A nanobody against a phosphopantetheine-binding protein

The starting design is a nanobody that sits against a mostly helical face of its target, a phosphopantetheine-binding protein from Pseudomonadota, making contact mainly through CDR3. All structures and binding outcomes described here are computed, not measured.

The target, possibly one domain of the full protein: MSLNSEQIRAAVLAIVKRLAPEIDPAKIIADKPLRTQIDLDSMDWLNVLASIHEKLGIDIPETDYGKVQTLDSIVTYLAEKIPAAAQE

The starting nanobody: EVQLVESGGGLVQPGGSLRLSCAASGFTISSGAMSWVRQAPGKGLEWIGTIDTDGSTTYNPSLKSLVTISRDNSKNTLYLQMNSLRAEDTATYYCAAYVFHYEDDDAYFRNYWGQGTTVTVSS

Structure prediction before any mutation:
Amino acid sequence: MSLNSEQIRAAVLAIVKRLAPEIDPAKIIADKPLRTQIDLDSMDWLNVLASIHEKLGIDIPETDYGKVQTLDSIVTYLAEKIPAAAQE
Amino acid sequence: EVQLVESGGGLVQPGGSLRLSCAASGFTISSGAMSWVRQAPGKGLEWIGTIDTDGSTTYNPSLKSLVTISRDNSKNTLYLQMNSLRAEDTATYYCAAYVFHYEDDDAYFRNYWGQGTTVTVSS
């Protein structure tokens, strides 16, 4: 497991905590959809994706939204993008 | 303040070898993903390879047989070993880092680039 994956997880959890300050990140089940666990509406979910772009520099195109519904899948998706970031 | 400073560039004959260095400060090199990227005169950026935080390396397939990326954590320094150099390898070589930051409950990543070191391959 790459250490970047743990750092990515921390960044994603920090984003979610800022949008839903009442949550306990330790109670999030990593392989279940985030929206069913923390009651994010459609606007909050879009704000999560925008914050990922702001904080990690990675844009997730709409065609990939189905791939990024759980904490685990978000981390995996973003980890695959980081080695290519220097090409941009 | 994060800084990356490349060195080791210069003039080398075709068929020669050269090792470039990238001295990092302001972060621990093993806590970020680090890359080498080059730009030949008049051309775009070409990715050479990346070393991840766990030490695993990934290379541009067209360059894989010619280059090796390594690091020395005790010196906080990244290296690029280049072999069998040709005129087409003439370029400015850049070190880049994708660095994790955590402050005031804010966690984010930022890209940093060095100023580059120039390699000229000429007979």
């Amino acid at each position: 497991m790459s250490l970047n994956s743990e750092q990515i997880r921390a960044a994603v959890l920090a984003i979610v905590k800022r949008l839903a300050p009442e949550i306990d990140p330790a109670k999030i089940i990593a392989d279940k959809p985030l929206r069913t666990q923390i009651d994010l509406d459609s606007m909050d979910w879009l704000n999560v994706l925008a914050s990922i772009h702001e904080k990690l520099g990675i844009d997730i195109p709409e065609t990939d939204y189905g791939k990024v519904q759980t904490l685990d899948s978000i981390v995996t998706y973003l980890a695959e993008k980081i080695p290519a970031a220097a090409q941009e | 303040e994060v800084q990356l400073v490349e060195s080791g560039g210069g003039l080398v004959q075709p068929g020669g070898s050269l090792r470039l260095s990238c001295a990092a400060s302001g972060f621990t090199i093993s806590s970020g993903a680090m890359s080498w990227v080059r730009q030949a005169p008049g051309k775009g950026l070409e990715w050479i390879g990346t070393i991840d935080t766990d030490g695993s390396t990934t290379y541009n397939p067209s360059l894989k047989s010619l280059v090796t990326i390594s690091r020395d954590n005790s010196k906080n320094t990244l290296y690029l070993q280049m072999n069998s150099l040709r005129a087409e390898d003439t370029a400015t070589y850049y070190c880049a880092a994708y660095v994790f930051h955590y402050e005031d409950d804010d966690a984010y990543f930022r890209n940093y680039w060095g100023q580059g070191t120039t390699v000229t391959v000429s007979s």

Numbering is sequential along each chain and follows no antibody scheme. In CDR3, Phe109 rests against target Gln7, Ile8 and Leu56 and shares a backbone hydrogen bond with target Lys55, while binder Tyr98, Phe100, Asp106, Ala107 and Tyr108 add nearby contacts. CDR2 meets the target's N-terminal end, and framework Trp47 and Trp113 meet its C-terminal end. Each mutant of the nanobody is made from and compared with the current lead, the best design so far.

The first mutant changes serine 35 to glycine in CDR1, where the serine grazes target Pro83 and Ala86. Its affinity is estimated to be lower than that of the starting design. No reliable bound structure emerges, though glycine may leave the base of the loop less well supported.

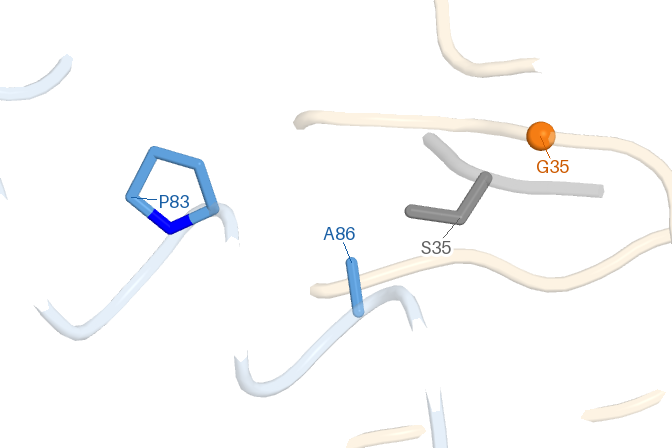
Serine 35 to glycine near target Pro83 and Ala86, with the old side chain in gray, the new residue in orange and target residues in blue. Each close-up shows one of several predicted models, with close polar atoms joined by dashes; the text follows the consensus of the predictions, so the two can differ.

In CDR3, aspartate 104 to leucine is paired with aspartate 106 to isoleucine. Asp104 has no lasting contact, while Asp106 forms salt bridges with target Arg18 and Lys55. Predicted binding after these replacements is weaker. The mutant's placement is uncertain; losing the charge pairing is a likely cause, but the two effects are not separated.

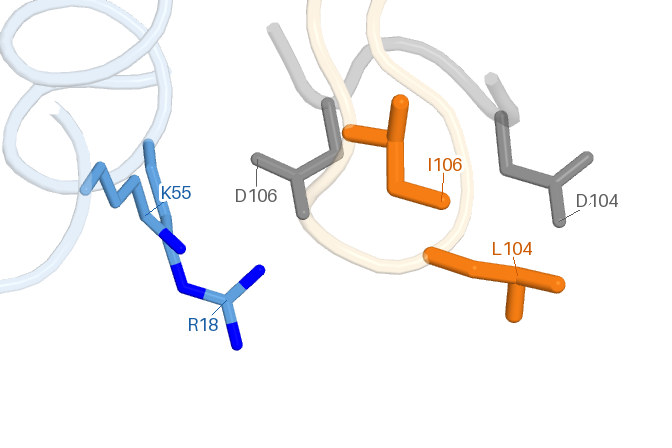
Aspartate 106 to isoleucine and aspartate 104 to leucine, with target Arg18 and Lys55.

Alanine 33 to serine in CDR1 comes with threonine 53 to tyrosine in CDR2. Ala33 lightly contacts target Asn4 and Ile82, and Thr53 leans on target Leu3. In the prediction, the pair seems to hurt binding. The complex is poorly defined, so crowding by the larger tyrosine is only a possible explanation.

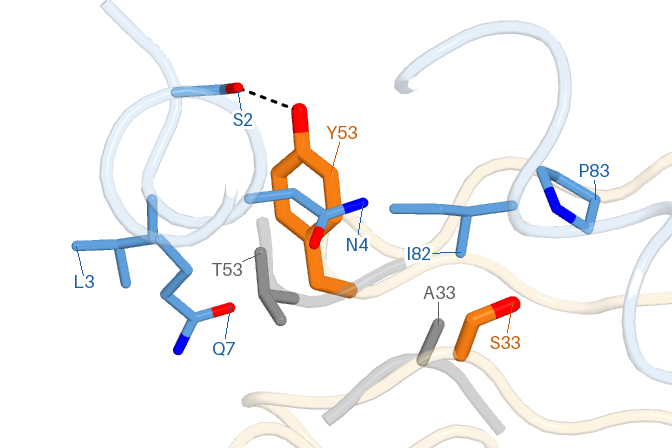
Threonine 53 to tyrosine and alanine 33 to serine, near target Leu3, Asn4 and Ile82.

Aspartate 106 to asparagine alters only the binder residue bridging target Arg18 and Lys55. Modelled binding worsens. There is no dependable structure, but asparagine keeps roughly the shape of aspartate without its charge, which suggests that this basic patch needs a negative partner.

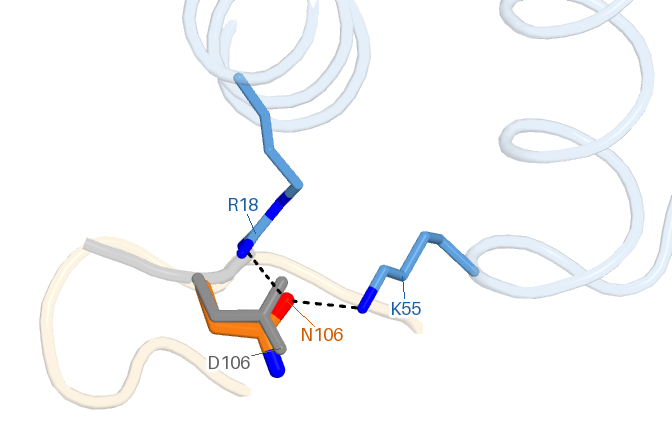
Aspartate 106 to asparagine, with target Arg18 and Lys55.

Tyrosine 98 to serine replaces a CDR3 residue that hydrogen-bonds to the backbone of target Leu56 and lies against that leucine and target Ile82. Set against the current lead, the mutant is predicted to be a weaker binder. Its contacts are unresolved. Serine keeps a hydroxyl but is probably too short to reach the backbone or cover the nonpolar side chains.

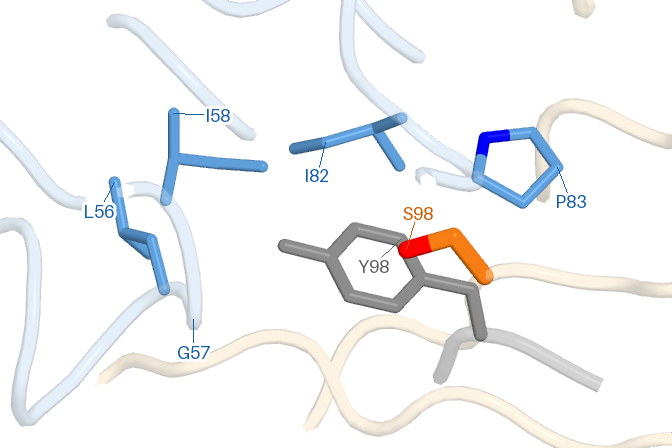
Tyrosine 98 to serine, near target Leu56, Ile58 and Ile82.

Serine 31 to asparagine alters a CDR1 residue that brushes target Gln7. The nanobody is expected to bind about as tightly, and the starting design remains the current lead. The mutant cannot be placed with confidence, but this site appears to tolerate a larger neutral side chain.

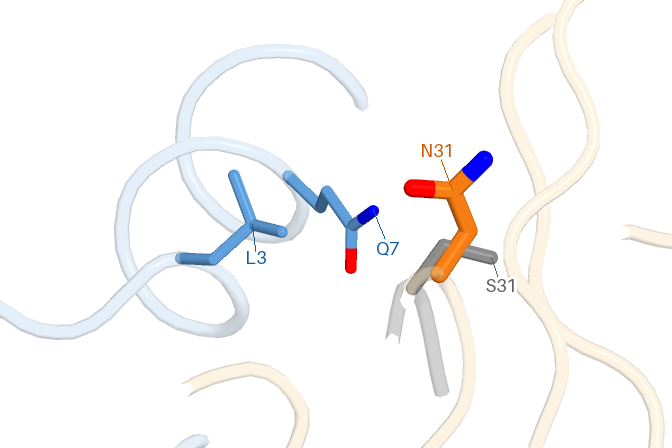
Serine 31 to asparagine, with target Leu3 and Gln7.

Alanine 33 to asparagine replaces the CDR1 methyl group just within reach of target Asn4 and Ile82. Affinity is estimated to be far higher, and this mutant becomes the current lead. Binder Asn33 hydrogen-bonds to target Asn4 and sits against target Ile82. Its added length and amide probably let it engage both ends of the target chain where alanine falls short.

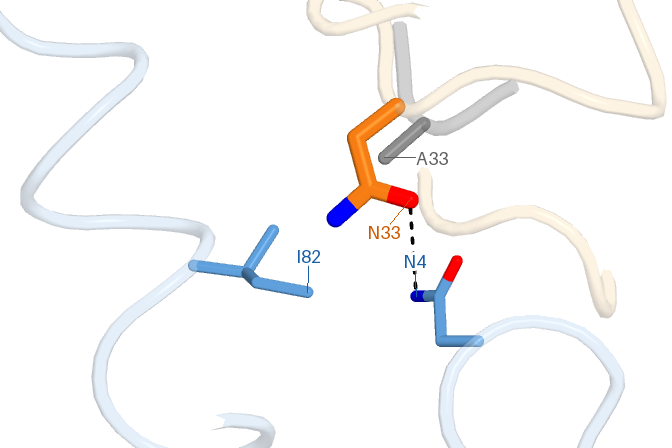
Alanine 33 to asparagine, with target Asn4 and Ile82.

With Asn33 carried forward, threonine 50 to phenylalanine is combined with serine 56 to glycine. Neither original CDR2 residue contacts the target consistently. Computed binding after the pair is weaker. Phe50 reaches target Pro83 and binder Asp54 now meets target Ser2, while the new glycine stays out of contact. These gains do not explain the decline, which might reflect a loop loosened by glycine.

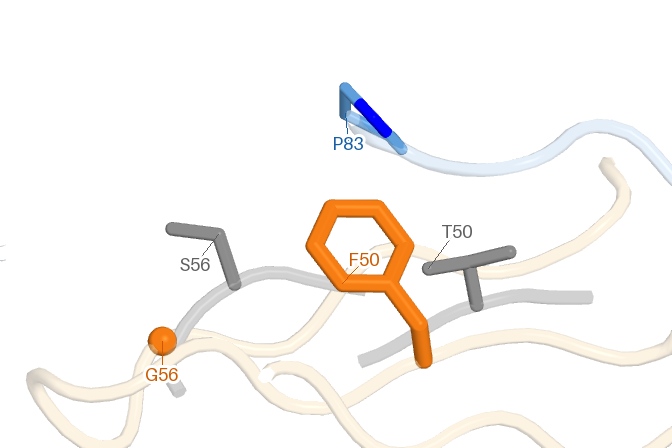
Threonine 50 to phenylalanine and serine 56 to glycine, with target Pro83.

Tyrosine 98 to proline is made together with tyrosine 108 to phenylalanine in CDR3. Tyr98 hydrogen-bonds to the backbone of target Leu56 and touches target Ile82, while Tyr108 lies along target Lys55. In the model, the pair seems to hurt binding severely. No clear bound arrangement is found. Proline is the likelier cause, since it removes the aromatic ring and hydroxyl and constrains the backbone, but neither replacement is tested alone.

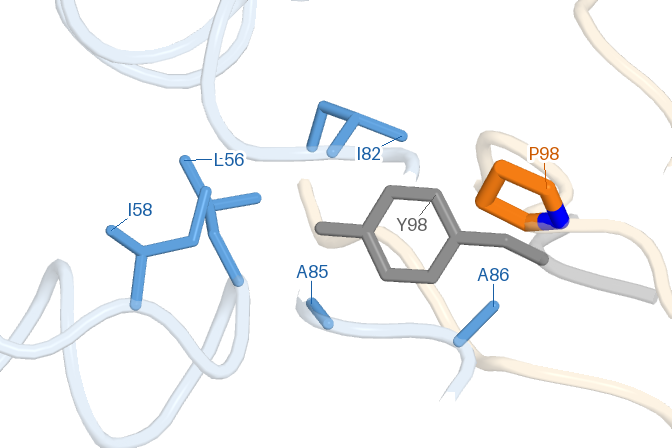
Tyrosine 98 to proline, near target Leu56, Ile58, Ile82, Ala85 and Ala86.

Threonine 58 to serine in CDR2 accompanies aspartate 105 to glycine in CDR3. Thr58 has no stable contact, and Asp105 skims target Ala14 and Arg18. Predicted binding worsens. Binder Ser58 remains uninvolved and Gly105 skims only target Ala14. Elsewhere, binder Ser31 loses a backbone hydrogen bond to target Gln7, and binder Trp113 parts from target Glu88, suggesting a shift in how the nanobody sits.

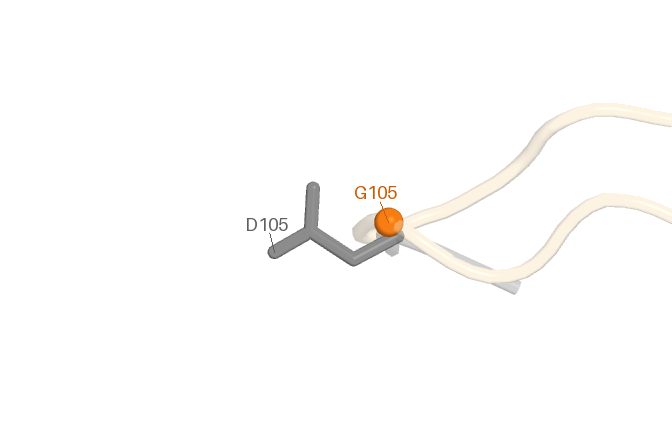
Aspartate 105 to glycine, with no target residue close enough to be drawn.

The next mutant joins aspartate 54 to glycine in CDR2 with asparagine 111 to arginine in CDR3. Asp54 makes no persistent contact, while Asn111 grazes target Ala85 and Ala86. Set against the current lead, it is computed to be a much weaker binder, and no convincing complex is found. Arginine may be too bulky beside those alanines, or glycine may unsettle CDR2.

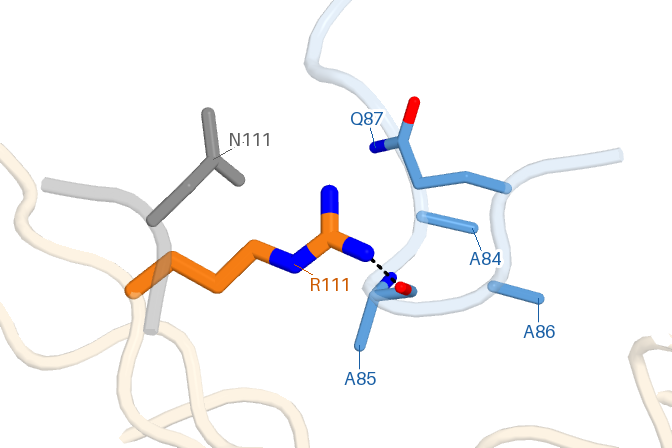
Asparagine 111 to arginine, near target Ala84, Ala85, Ala86 and Gln87.

Serine 31 to aspartate changes the CDR1 residue that, in the current lead, makes a backbone hydrogen bond to target Gln7. The nanobody is expected to bind far less tightly. Asp31 only brushes that glutamine, and the hydrogen bond is gone. Since the similarly shaped asparagine is tolerated, albeit in the starting design, the negative charge is a plausible cause.

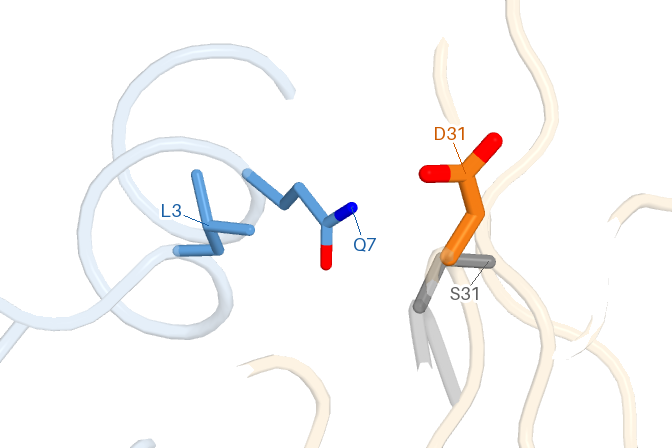
Serine 31 to aspartate, with target Leu3 and Gln7.

Threonine 53 to serine in CDR2 is paired with aspartate 104 to glutamate in CDR3. Thr53 rests on target Leu3 and Asn4, and Asp104 just reaches target Arg18. Affinity is estimated to be lower than that of the current lead. Ser53 keeps only the contact with target Leu3, and Glu104 has no regular partner. The missing threonine methyl may cost some packing, though either replacement could contribute.

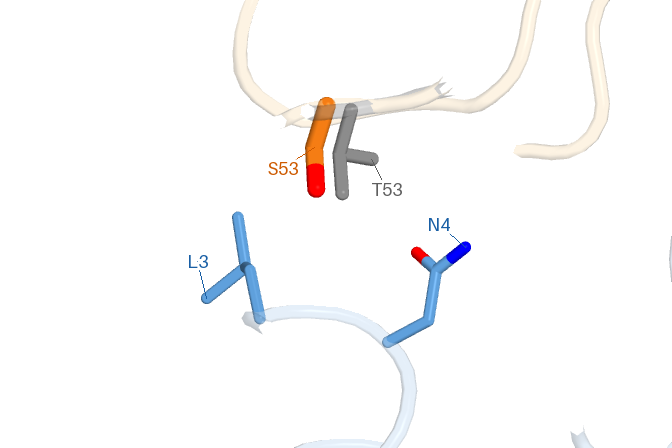
Threonine 53 to serine, with target Leu3 and Asn4.

Phenylalanine 100 to tyrosine in CDR3 is combined with serine 31 to aspartate. Both original residues meet target Gln7, Phe100 through packing and Ser31 through a backbone hydrogen bond. Modelled binding after the pair is far weaker, and the mutant's position is uncertain. Aspartate 31 alone produces a large predicted loss, so this says little about the added hydroxyl.

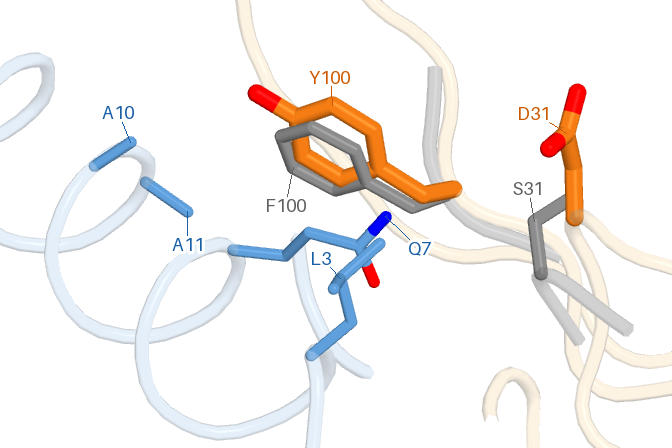
Phenylalanine 100 to tyrosine and serine 31 to aspartate, near target Leu3, Gln7, Ala10 and Ala11.

Threonine 50 to phenylalanine in CDR2 now comes with valine 99 to isoleucine in CDR3. Neither original residue has a lasting target contact. In the prediction, the pair seems to help binding greatly, and this mutant becomes the current lead. Phe50 lies against target Ile82, Pro83 and Ala86, while binder Ile99 stays out of contact. Binder Tyr98 gains contacts with target Ala85 and Ala86, and binder Asn111 hydrogen-bonds to the backbone of target Ala85, although binder Ser31 loses its bond to target Gln7. The new ring plausibly covers a nonpolar patch that threonine cannot reach. Yet Phe50 also appears in a mutant with weaker predicted binding, so the gain belongs to the pair, with isoleucine perhaps supporting CDR3 from within.

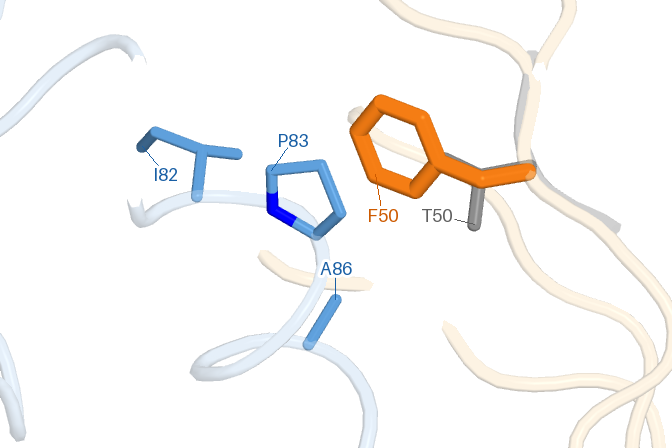
Threonine 50 to phenylalanine, with target Ile82, Pro83 and Ala86.

With Asn33, Phe50 and Ile99 carried forward, tyrosine 98 to tryptophan joins asparagine 111 to aspartate. Tyr98 bonds to the backbone of target Leu56 and contacts target Ile82, Ala85 and Ala86; Asn111 bonds to the backbone of target Ala85 and touches Ala86. Computed binding worsens sharply. Trp98 keeps the hydrogen bond but now rests on target Leu56, Ile58 and Ile82. Binder Asp111 disengages, and Phe50 loses target Pro83. The larger ring may displace the target's C-terminal helix, and aspartate lacks the amide's hydrogen-bond donor; either could be responsible.

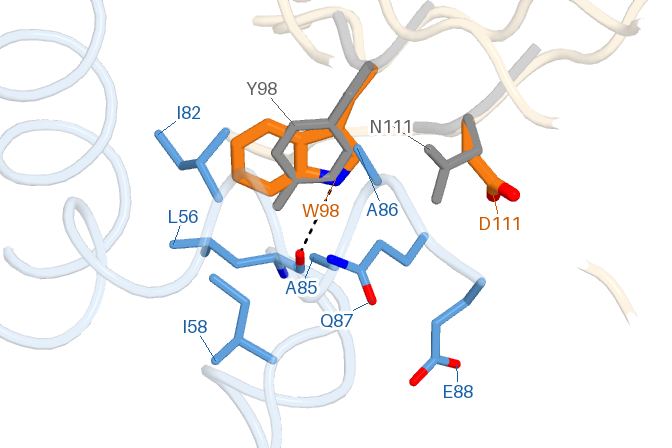
Tyrosine 98 to tryptophan and asparagine 111 to aspartate, near target Leu56, Ile58, Ile82, Ala85 and Ala86.

Aspartate 52 to alanine in CDR2 accompanies phenylalanine 100 to tyrosine. Asp52 lightly touches target Asn4, and Phe100 sits against target Gln7. Set against the current lead, the mutant is predicted to be a far weaker binder, with no trustworthy structure to explain why. Both mutants containing Tyr100 fare badly, but each carries another replacement, so the hydroxyl's role remains open.

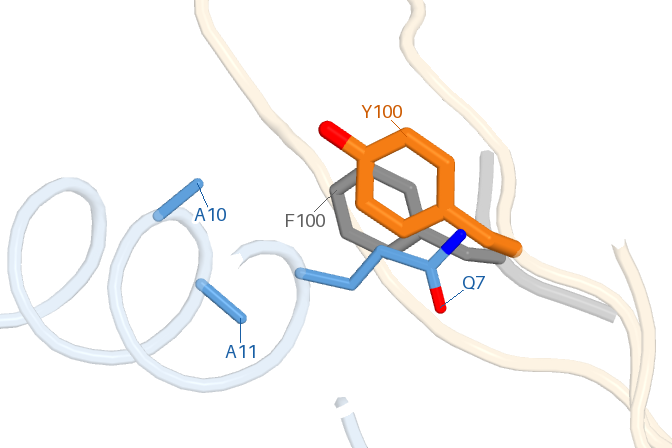
Phenylalanine 100 to tyrosine, laid onto the earlier design's pose, with target Gln7, Ala10 and Ala11.

Tyrosine 98 to leucine alters only the binder residue linking the backbone of target Leu56 with target Ile82, Ala85 and Ala86. The nanobody is expected to bind far less tightly. The new contacts cannot be assigned, but leucine has neither the reach nor the hydroxyl of tyrosine, suggesting that nonpolar character alone is insufficient here.

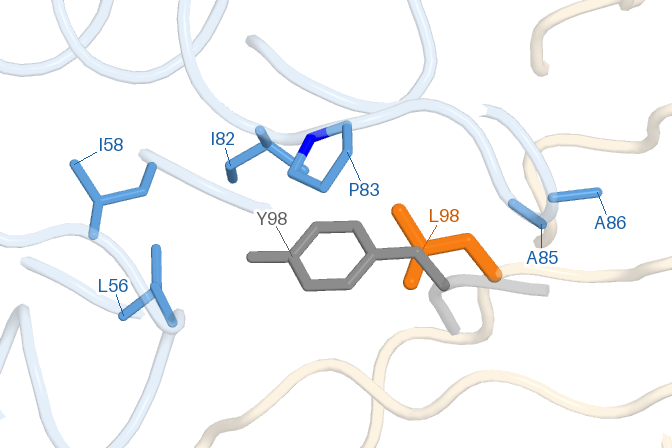
Tyrosine 98 to leucine, near target Leu56, Ile82, Ala85 and Ala86.

The best design overall carries alanine 33 to asparagine, threonine 50 to phenylalanine and valine 99 to isoleucine. It is predicted to bind far better than the starting design, and its interface is modelled with confidence.

The final nanobody: EVQLVESGGGLVQPGGSLRLSCAASGFTISSGNMSWVRQAPGKGLEWIGFIDTDGSTTYNPSLKSLVTISRDNSKNTLYLQMNSLRAEDTATYYCAAYIFHYEDDDAYFRNYWGQGTTVTVSS

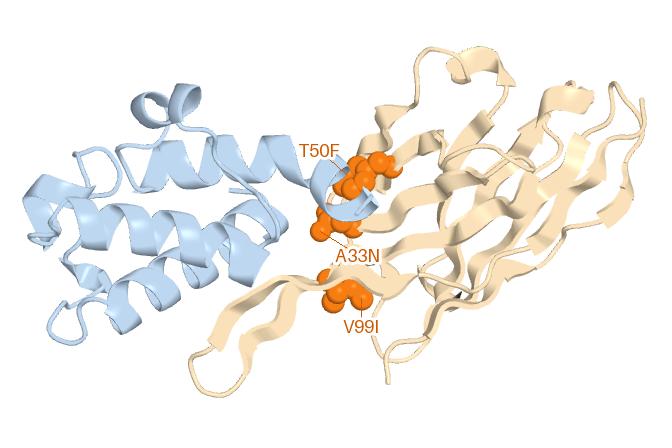
The whole final complex, with the target in pale blue, the binder in pale orange and the side chains that differ from the start as orange spheres.

Against this target, the predictions favor a binder that combines aromatic packing with a few well-placed polar groups. Position 98 prefers tyrosine, which bonds to the backbone of target Leu56 while covering the C-terminal helix. Position 106 prefers a negative charge facing target Arg18 and Lys55, and position 33 an amide that reaches target Asn4 and Ile82. Phenylalanine at 50, together with isoleucine at 99, suits the nonpolar patch of target Ile82, Pro83 and Ala86. Binder Thr53, Phe100, Tyr108, Phe109 and Asn111 supply further contacts, though none is tested alone.

The predictions disfavor shrinking Tyr98, neutralizing Asp106 and placing aspartate at 31. With less certainty, because most come in pairs, they also disfavor tryptophan at 98, charged residues at 111, changes in size at 53 and new glycines in the binding loops.